# A nanobody against the acidic flank of CutA

The surface this nanobody covered on CutA, a bacterial divalent-cation tolerance protein, was made of two helices, the loops beside them and a few strand residues. It was rich in acidic side chains, with aromatic ones along one edge. Nothing here was measured: the structures were modelled, and every effect on binding was a computational judgment of the modelled interface.

Target sequence: MSGIVTLYVTVSDTEQARSLARTLIDERLAACANILPGGRSIYRWNGDVVEEGECYVLFKTRATLADAAVARLSELHEYDVPCIAVWPWSGGDPRYMAWVRKNTRDPNDQG

Starting nanobody: DVQLQASGGGSVQAGGSLRLSCVASQNISNFNSMGWYRQVPGSQRERVALIKRDRAFYAGSVEGRFTISRDNAKNSIYLQMNNLKPEDSAVYYCRAYYGRKYWGQGTQVTVSS

Structure prediction before any mutation:
């Protein structure tokens, strides 16, 4: 395995997406975030099936940071039970993966 | 549907304080979260504060100066803004999440130097 993961996160709009992205990148829990507006979600809420706009965020980070990043995203998310999933990379462009490691917390950094 | 009414904006000199209020049309004890956003003309709205149950989270630029709070009996949240700076000038919006998102009308905050 590459040691890189994508964190797939759904949020209600771009305002929340940008808030989560800035926080995780500033804290070096992720190297970057891809924000994809214009999505739709269909789900059950209080007994009804509802449809709402949704925004998707794809974070890139180290597998060793995934648990910390998921916990931080859960704290900052406006949903009670947010969709946050970890997708491990089986491989990828080695220069891009090196860039992700360079821009995230090093597991050897005491802390 | 949930309706949110924000108020308390105004003009203040740098270093001053303001308190924003947001009243919901129904009981907020069941809401997943509520928060405050702000927007400067030409920019997107940015989250300033979020409250979930009794935990609060803040943008780094306002941490230590702003406090979000909730009063379930009054169906309201508040934003106490202290040590205001000119860069805090914006239209402030109340937002709630309860199965879907809801926005209030904006209230203008102007901080002069």
């Amino acid at each position: 395995m590459s040691g890189i993961v994508t964190l797939y996160v759904t949020v209600s709009d771009t305002e929340q997406a940008r808030s989560l992205a800035r926080t995780l990148i500033d804290e070096r829990l992720a190297a970057c975030a891809n924000i994809l507006p214009g999505g739709r979600s269909i789900y059950r809420w209080n007994g009804d099936v509802v449809e709402e706009g949704e925004c998707y965020v794809l974070f890139k980070t180290r597998a060793t940071l995934a648990d910390a990043a998921v916990a931080r995203l859960s704290e900052l998310h406006e949903y009670d039970v947010p969709c946050i999933a970890v997708w491990p990379w089986s491989g990828g462009d080695p220069r891009y993966m090196a860039w992700v490691r360079k821009n995230t917390r090093d597991p050897n950094d005491q802390g | 549907d949930v309706q949110l009414q924000a108020s308390g904006g105004g003009s203040v000199q740098a270093g001053g304080s303001l308190r924003l209020s947001c009243v919901a049309s129904q009981n907020i004890s069941n809401f997943n979260s509520m928060g405050w956003y702000r927007q400067v003309p030409g920019s997107q709205r940015e989250r300033v504060a979020l409250i979930k149950r009794d935990r609060a989270f803040y943008a780094g630029s306002v941490e230590g100066r702003f406090t979000i709070s909730r009063d379930n009996a009054k169906n309201s949240i508040y934003l106490q803004m202290n040590n205001l700076k000119p860069e805090d000038s914006a239209v402030y919006y109340c937002r709630a999440y309860y199965g879907r998102k809801y926005w209030g009308q904006g209230t203008q905050v102007t901080v002069s130097s």

Numbering runs sequentially along each chain, without an antibody scheme. All mutations were in the nanobody, and each step started from the best design so far.

## CDR1 and CDR3 around the target's Glu78

Step 1 was Y97W in CDR3, where the tyrosine rested against the target's Glu78 and Tyr79. The complex was predicted to be about equally stable. Tryptophan kept those contacts and also reached Ser12, but the larger ring apparently added little, so Tyr97 stayed.

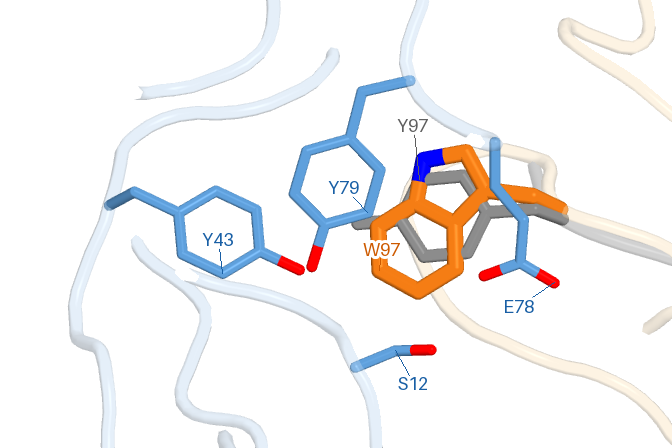
Y97W near the target's Ser12, Glu78 and Tyr79, with the old side chain gray, the new one orange and target residues blue. Here and below, any dashes link polar atoms that lie close in one sampled model; the discussion ignores those that don't recur across predictions.

Step 2 paired S33E in CDR1 with R95K in CDR3. Ser33 hydrogen-bonded to the backbone of the target's Glu78, while Arg95 formed salt bridges with Asp13 and Glu78 and a hydrogen bond with Ser12. The variant was predicted to lose much of its affinity, and it could not be placed reliably on the target. Glutamate may have been repelled by Glu78, or lysine may have lacked arginine's ability to span several partners.

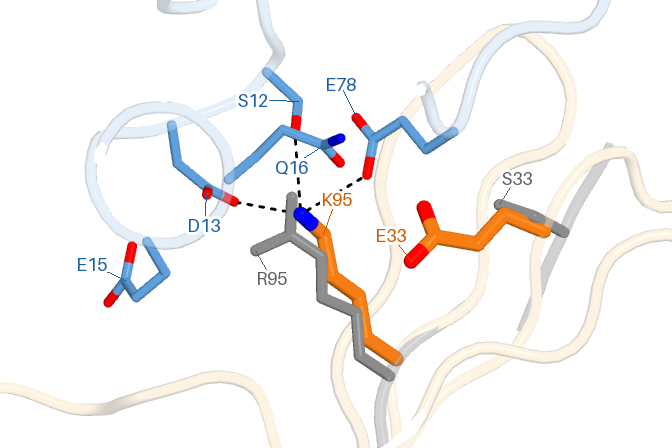
R95K and S33E with the target's Ser12, Asp13 and Glu78.

Step 3 combined N32D in CDR1 with K101A in CDR3. Asn32 hydrogen-bonded to the target's Asp80, and Lys101 bonded to the Ser12 backbone and formed a salt bridge with Asp13. Introducing the pair raised predicted binding, and both were carried forward. Asp32 lay against Tyr79 and bonded to the backbone of Asp80, despite their like charges, while Ala101 only grazed Ser12. The nanobody's Arg53 gained a salt bridge with Asp80, which may have offset the repulsion. Neither mutation could take the credit alone.

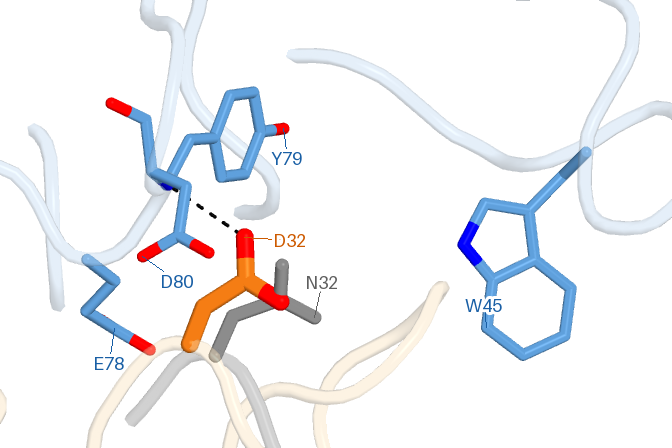
N32D beside the target's Tyr79 and Asp80.

Step 4 was Y97S, replacing a ring that now touched the target's Ser12, Glu78 and Tyr79. The modelled interface was better than that of the best design so far, and Ser97 was kept. It hydrogen-bonded to Glu78 and still touched Tyr79. The nanobody's Arg47 gained a salt bridge with Glu78, and its Lys52 traded a backbone bond at Glu75 for one at Tyr79. A small hydroxyl side chain probably suited the crowded carboxylate better than either ring.

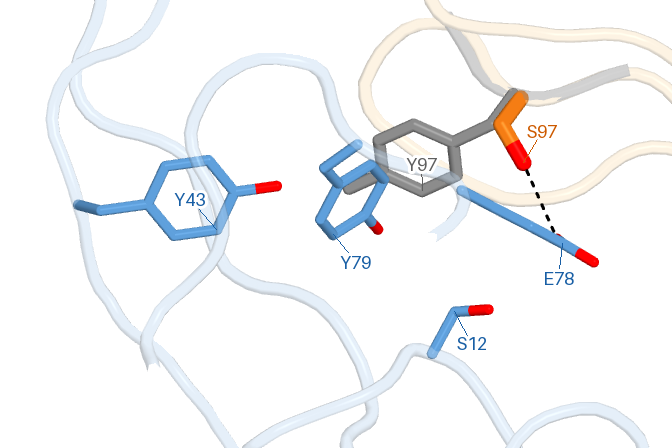
Y97S next to the target's Glu78 and Tyr79.

Step 5, D32E, lengthened the acid lying against the target's Tyr79 and Asp80. Under this variant, the predicted interaction was essentially unaffected. Glu32 kept those contacts and bonded to the Asp80 backbone, but the nanobody's Ser97 lost its bond to Glu78 and its contact with Tyr79. Gain and loss may have cancelled, and Asp32 stayed.

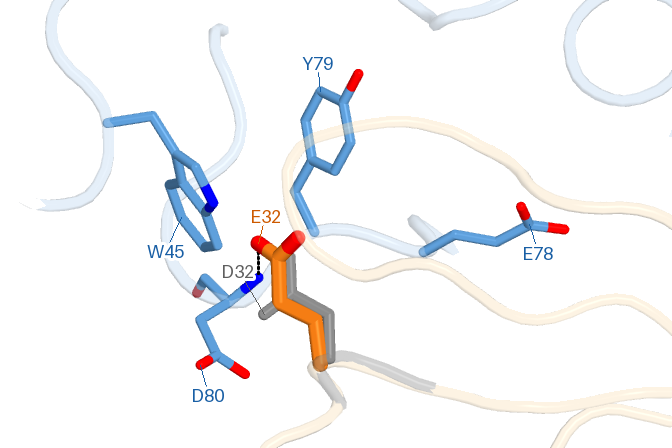
D32E beside the target's Tyr79 and Asp80.

Step 6 made R95Y and R100F in CDR3. Arg95 engaged the target's Ser12, Asp13 and Glu78, and Arg100 leaned on Glu52. Predicted binding strength was far lower than for the best design so far, with no dependable binding mode. Removing two positive charges from an acidic surface was a plausible cause, though their shares could not be separated.

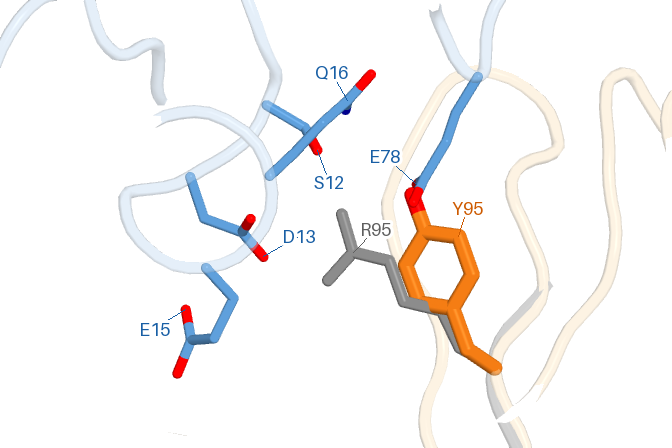
R95Y laid onto the earlier design's pose, near the target's Ser12, Asp13 and Glu78.

Step 7, D32N, restored the original amide in place of the aspartate next to the target's Tyr79 and Asp80. The complex was predicted to be much less stable. Asn32 touched only Tyr79. The nanobody's Tyr37 and Ser97 lost their hydrogen bonds to Glu78, although Lys52 regained its bond to the Glu75 backbone. Simple charge arguments would have favored this mutation, so the acid may instead have helped position the nanobody around Glu78. This supported a role for N32D in step 3, but left the effect of K101A unknown.

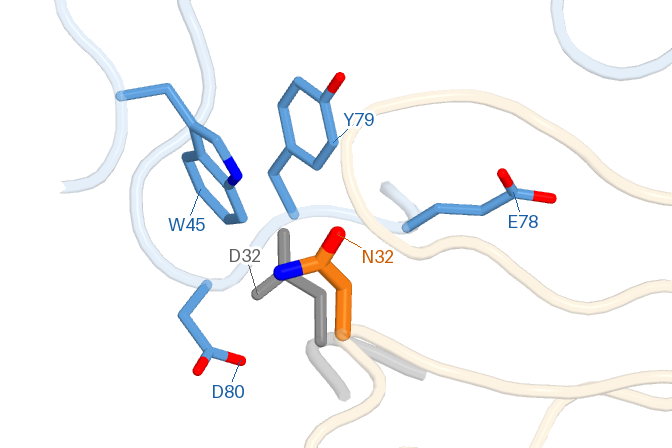
D32N beside the target's Tyr79 and Asp80.

## CDR2 and the end of the target helix

Step 8 was K52Q in CDR2. Lys52 donated hydrogen bonds to the backbone of the target's Ser74, His77 and Tyr79, where a helix ran into a loop. The variant was predicted to lose a great deal of affinity, and its placement became uncertain. Exposed carbonyls at a helix end are a natural site for lysine's charged tip, which a shorter, neutral glutamine probably could not replace.

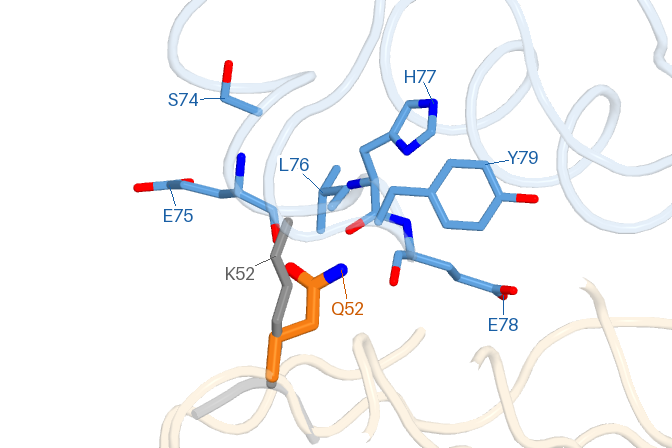
K52Q laid onto the earlier design's pose, near the target's Ser74, His77 and Tyr79.

Step 9 put K52R at that same backbone site, together with D32H next to the target's Tyr79 and Asp80. Introducing them sharply lowered predicted binding and left no trustworthy pose. Arginine kept the charge, but its broad, flat tip may have fitted the carbonyls poorly. Losing the acid at position 32 could equally have been responsible.

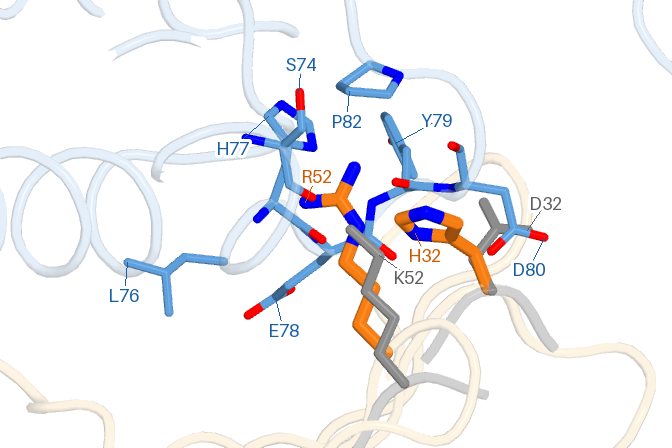
K52R and D32H laid onto the earlier design's pose, with the target's Ser74, His77, Tyr79 and Asp80.

## The aromatic edge at the target's Tyr43 and Tyr79

Step 10 combined D32E, beside the target's Tyr79 and Asp80, with G99S in CDR3, where the glycine backbone hydrogen-bonded to Tyr43. The modelled interface was far worse than that of the best design so far, with no convincing arrangement of the partners. Since D32E alone had been neutral, suspicion fell on Ser99. The loop may have needed glycine's backbone freedom or its lack of a side chain.

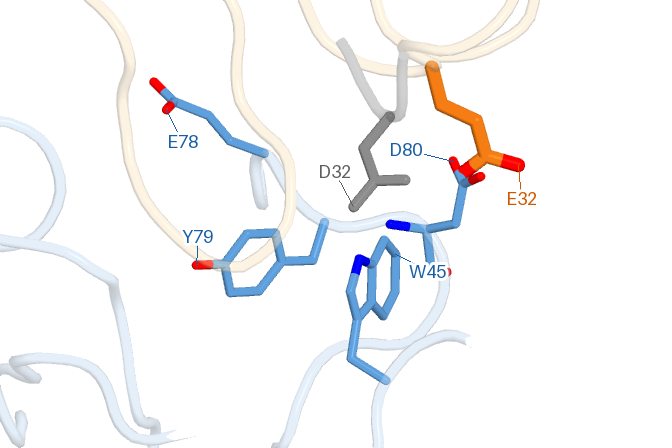
D32E laid onto the earlier design's pose, near the target's Tyr79 and Asp80.

Step 11 made D32V and S97W. Both old residues touched the target's Tyr79, with Asp32 also against Asp80 and Ser97 bonded to Glu78. Under this variant, the predicted interaction was strongly disfavored. Val32 still met Tyr79 and Asp80, and Trp97 touched Ser12, Glu78 and Tyr79. However, Glu78 lost its bonds to the nanobody's Tyr37, Arg47 and Ser97, and its close packing with Arg95. A new bond from Arg47 to the target's Gln16 apparently did not compensate. Either mutation could have loosened the polar network.

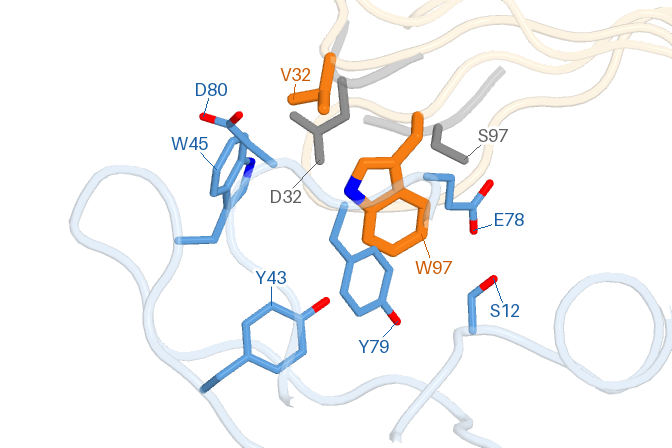
S97W and D32V with the target's Ser12, Glu78, Tyr79 and Asp80.

## The target's Glu78 backbone and its neighbors

Step 12 was S33I, replacing the serine that sat against the target's Glu78 and bonded to its backbone. Binding strength was predicted to be far lower, and no reliable pose emerged. Isoleucine had no hydroxyl to make that bond and was probably too bulky for such a close approach.

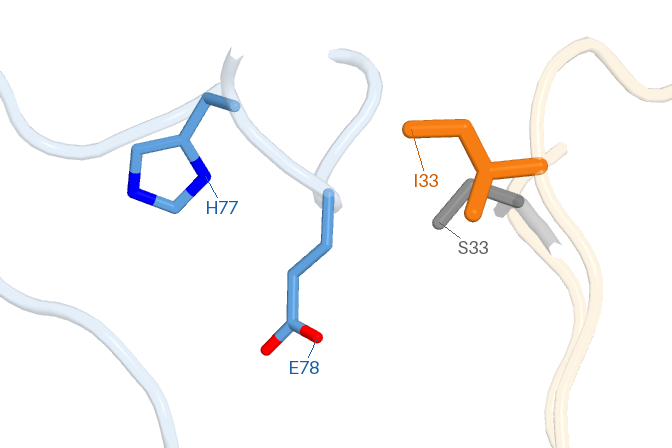
S33I near the target's His77 and Glu78.

Step 13 changed that serine with S33V and added A101S, where alanine only brushed the target's Ser12 and Asp13. The complex was predicted to be much less stable, and its geometry was uncertain. Valine, branched and nonpolar like isoleucine, was the likelier cause, though Ser101 was not tested alone.

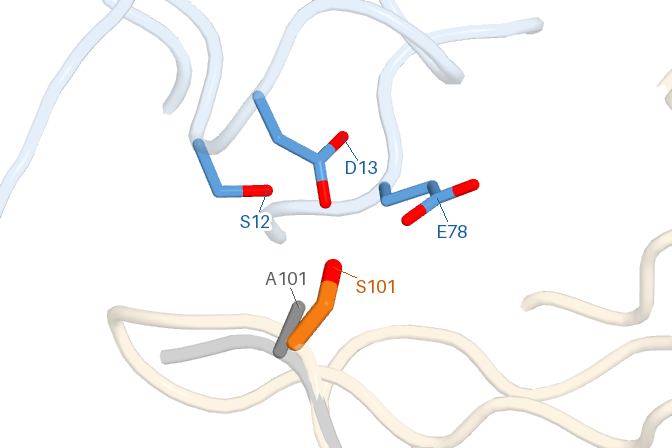
A101S laid onto the earlier design's pose, near the target's Ser12 and Asp13.

Step 14 combined F57I in CDR2 with R95Y. Phe57 covered the target's Glu75 and Leu76, while Arg95 held Ser12, Asp13 and Glu78. The variant was predicted to lose much affinity and had no credible pose. Tyrosine could not form arginine's salt bridges, and isoleucine may have covered the helix less well than a flat ring.

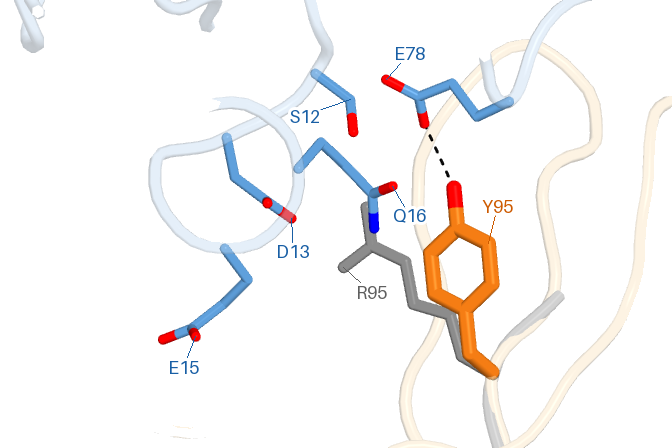
R95Y with the target's Ser12, Asp13 and Glu78.

Step 15 made S33D, at the bond to the target's Glu78 backbone, and R53K, at the CDR2 salt bridge with Asp80. Introducing them greatly lowered predicted binding, with no clear placement on the target. Aspartate could not donate serine's hydrogen bond and may have been repelled by Glu78. Lysine kept the charge at position 53, but its own effect was unresolved.

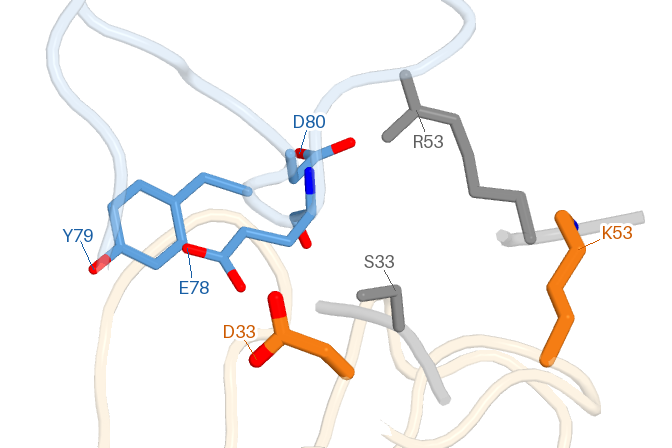
S33D and R53K with the target's Glu78, Tyr79 and Asp80.

Step 16 paired D32P with G99Y, replacing the acid beside the target's Tyr79 and Asp80 and the glycine bonded to Tyr43. The modelled interface was far worse than that of the best design so far, again without a dependable pose. Proline removed the acid and may have distorted CDR1, while tyrosine may have crowded the CDR3 turn.

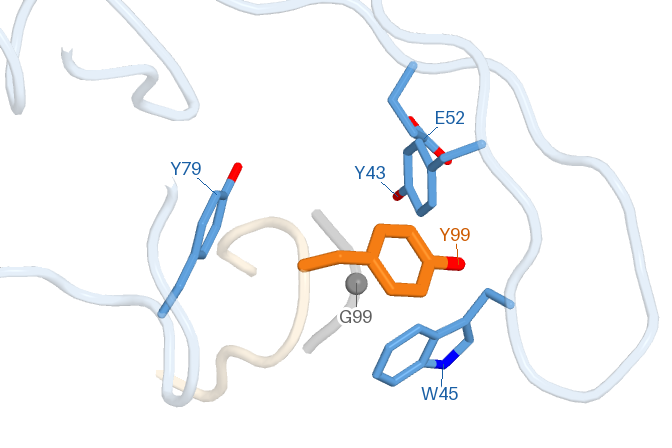
G99Y among the target's Tyr43, Trp45, Glu52 and Tyr79.

## What the CutA surface favored

The overall best design came from step 4 and carried N32D, Y97S and K101A. It was predicted to bind far better than the starting nanobody, although its modelled interface was only moderately confident.

Final nanobody: DVQLQASGGGSVQAGGSLRLSCVASQNISNFDSMGWYRQVPGSQRERVALIKRDRAFYAGSVEGRFTISRDNAKNSIYLQMNNLKPEDSAVYYCRASYGRAYWGQGTQVTVSS

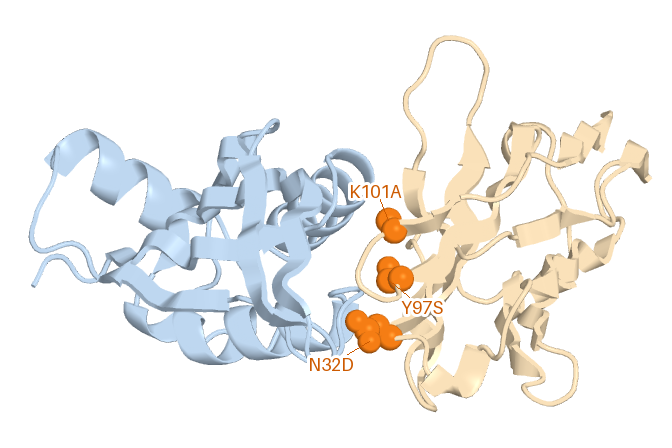
The final complex, with the target pale blue, the nanobody pale orange and the side chains that differ from the start as orange spheres.

The predictions favored a polar network around the target's Glu78, supplied by the nanobody's Ser33, Tyr37, Arg47, Arg95 and Ser97. Serine did better than an aromatic ring at position 97. Position 52 favored lysine against the target backbone, and position 32 favored aspartate or glutamate despite the nearby Asp80.

Every variant that replaced Ser33, Arg95 or Gly99 fared much worse, though the evidence for the latter two came only from paired mutations. Around this core, the nanobody's Arg53 and Arg55 paired with the target's Asp80 and Glu75, Leu50 and Phe57 covered Leu76, and Tyr98 met Trp45. These contacts were never tested singly.

The predictions argued against branched or acidic side chains at position 33, removing the charge at 32, 52 or 95, and adding a side chain at 99. On this surface they favored well-placed hydrogen bonds and charges over extra hydrophobic bulk.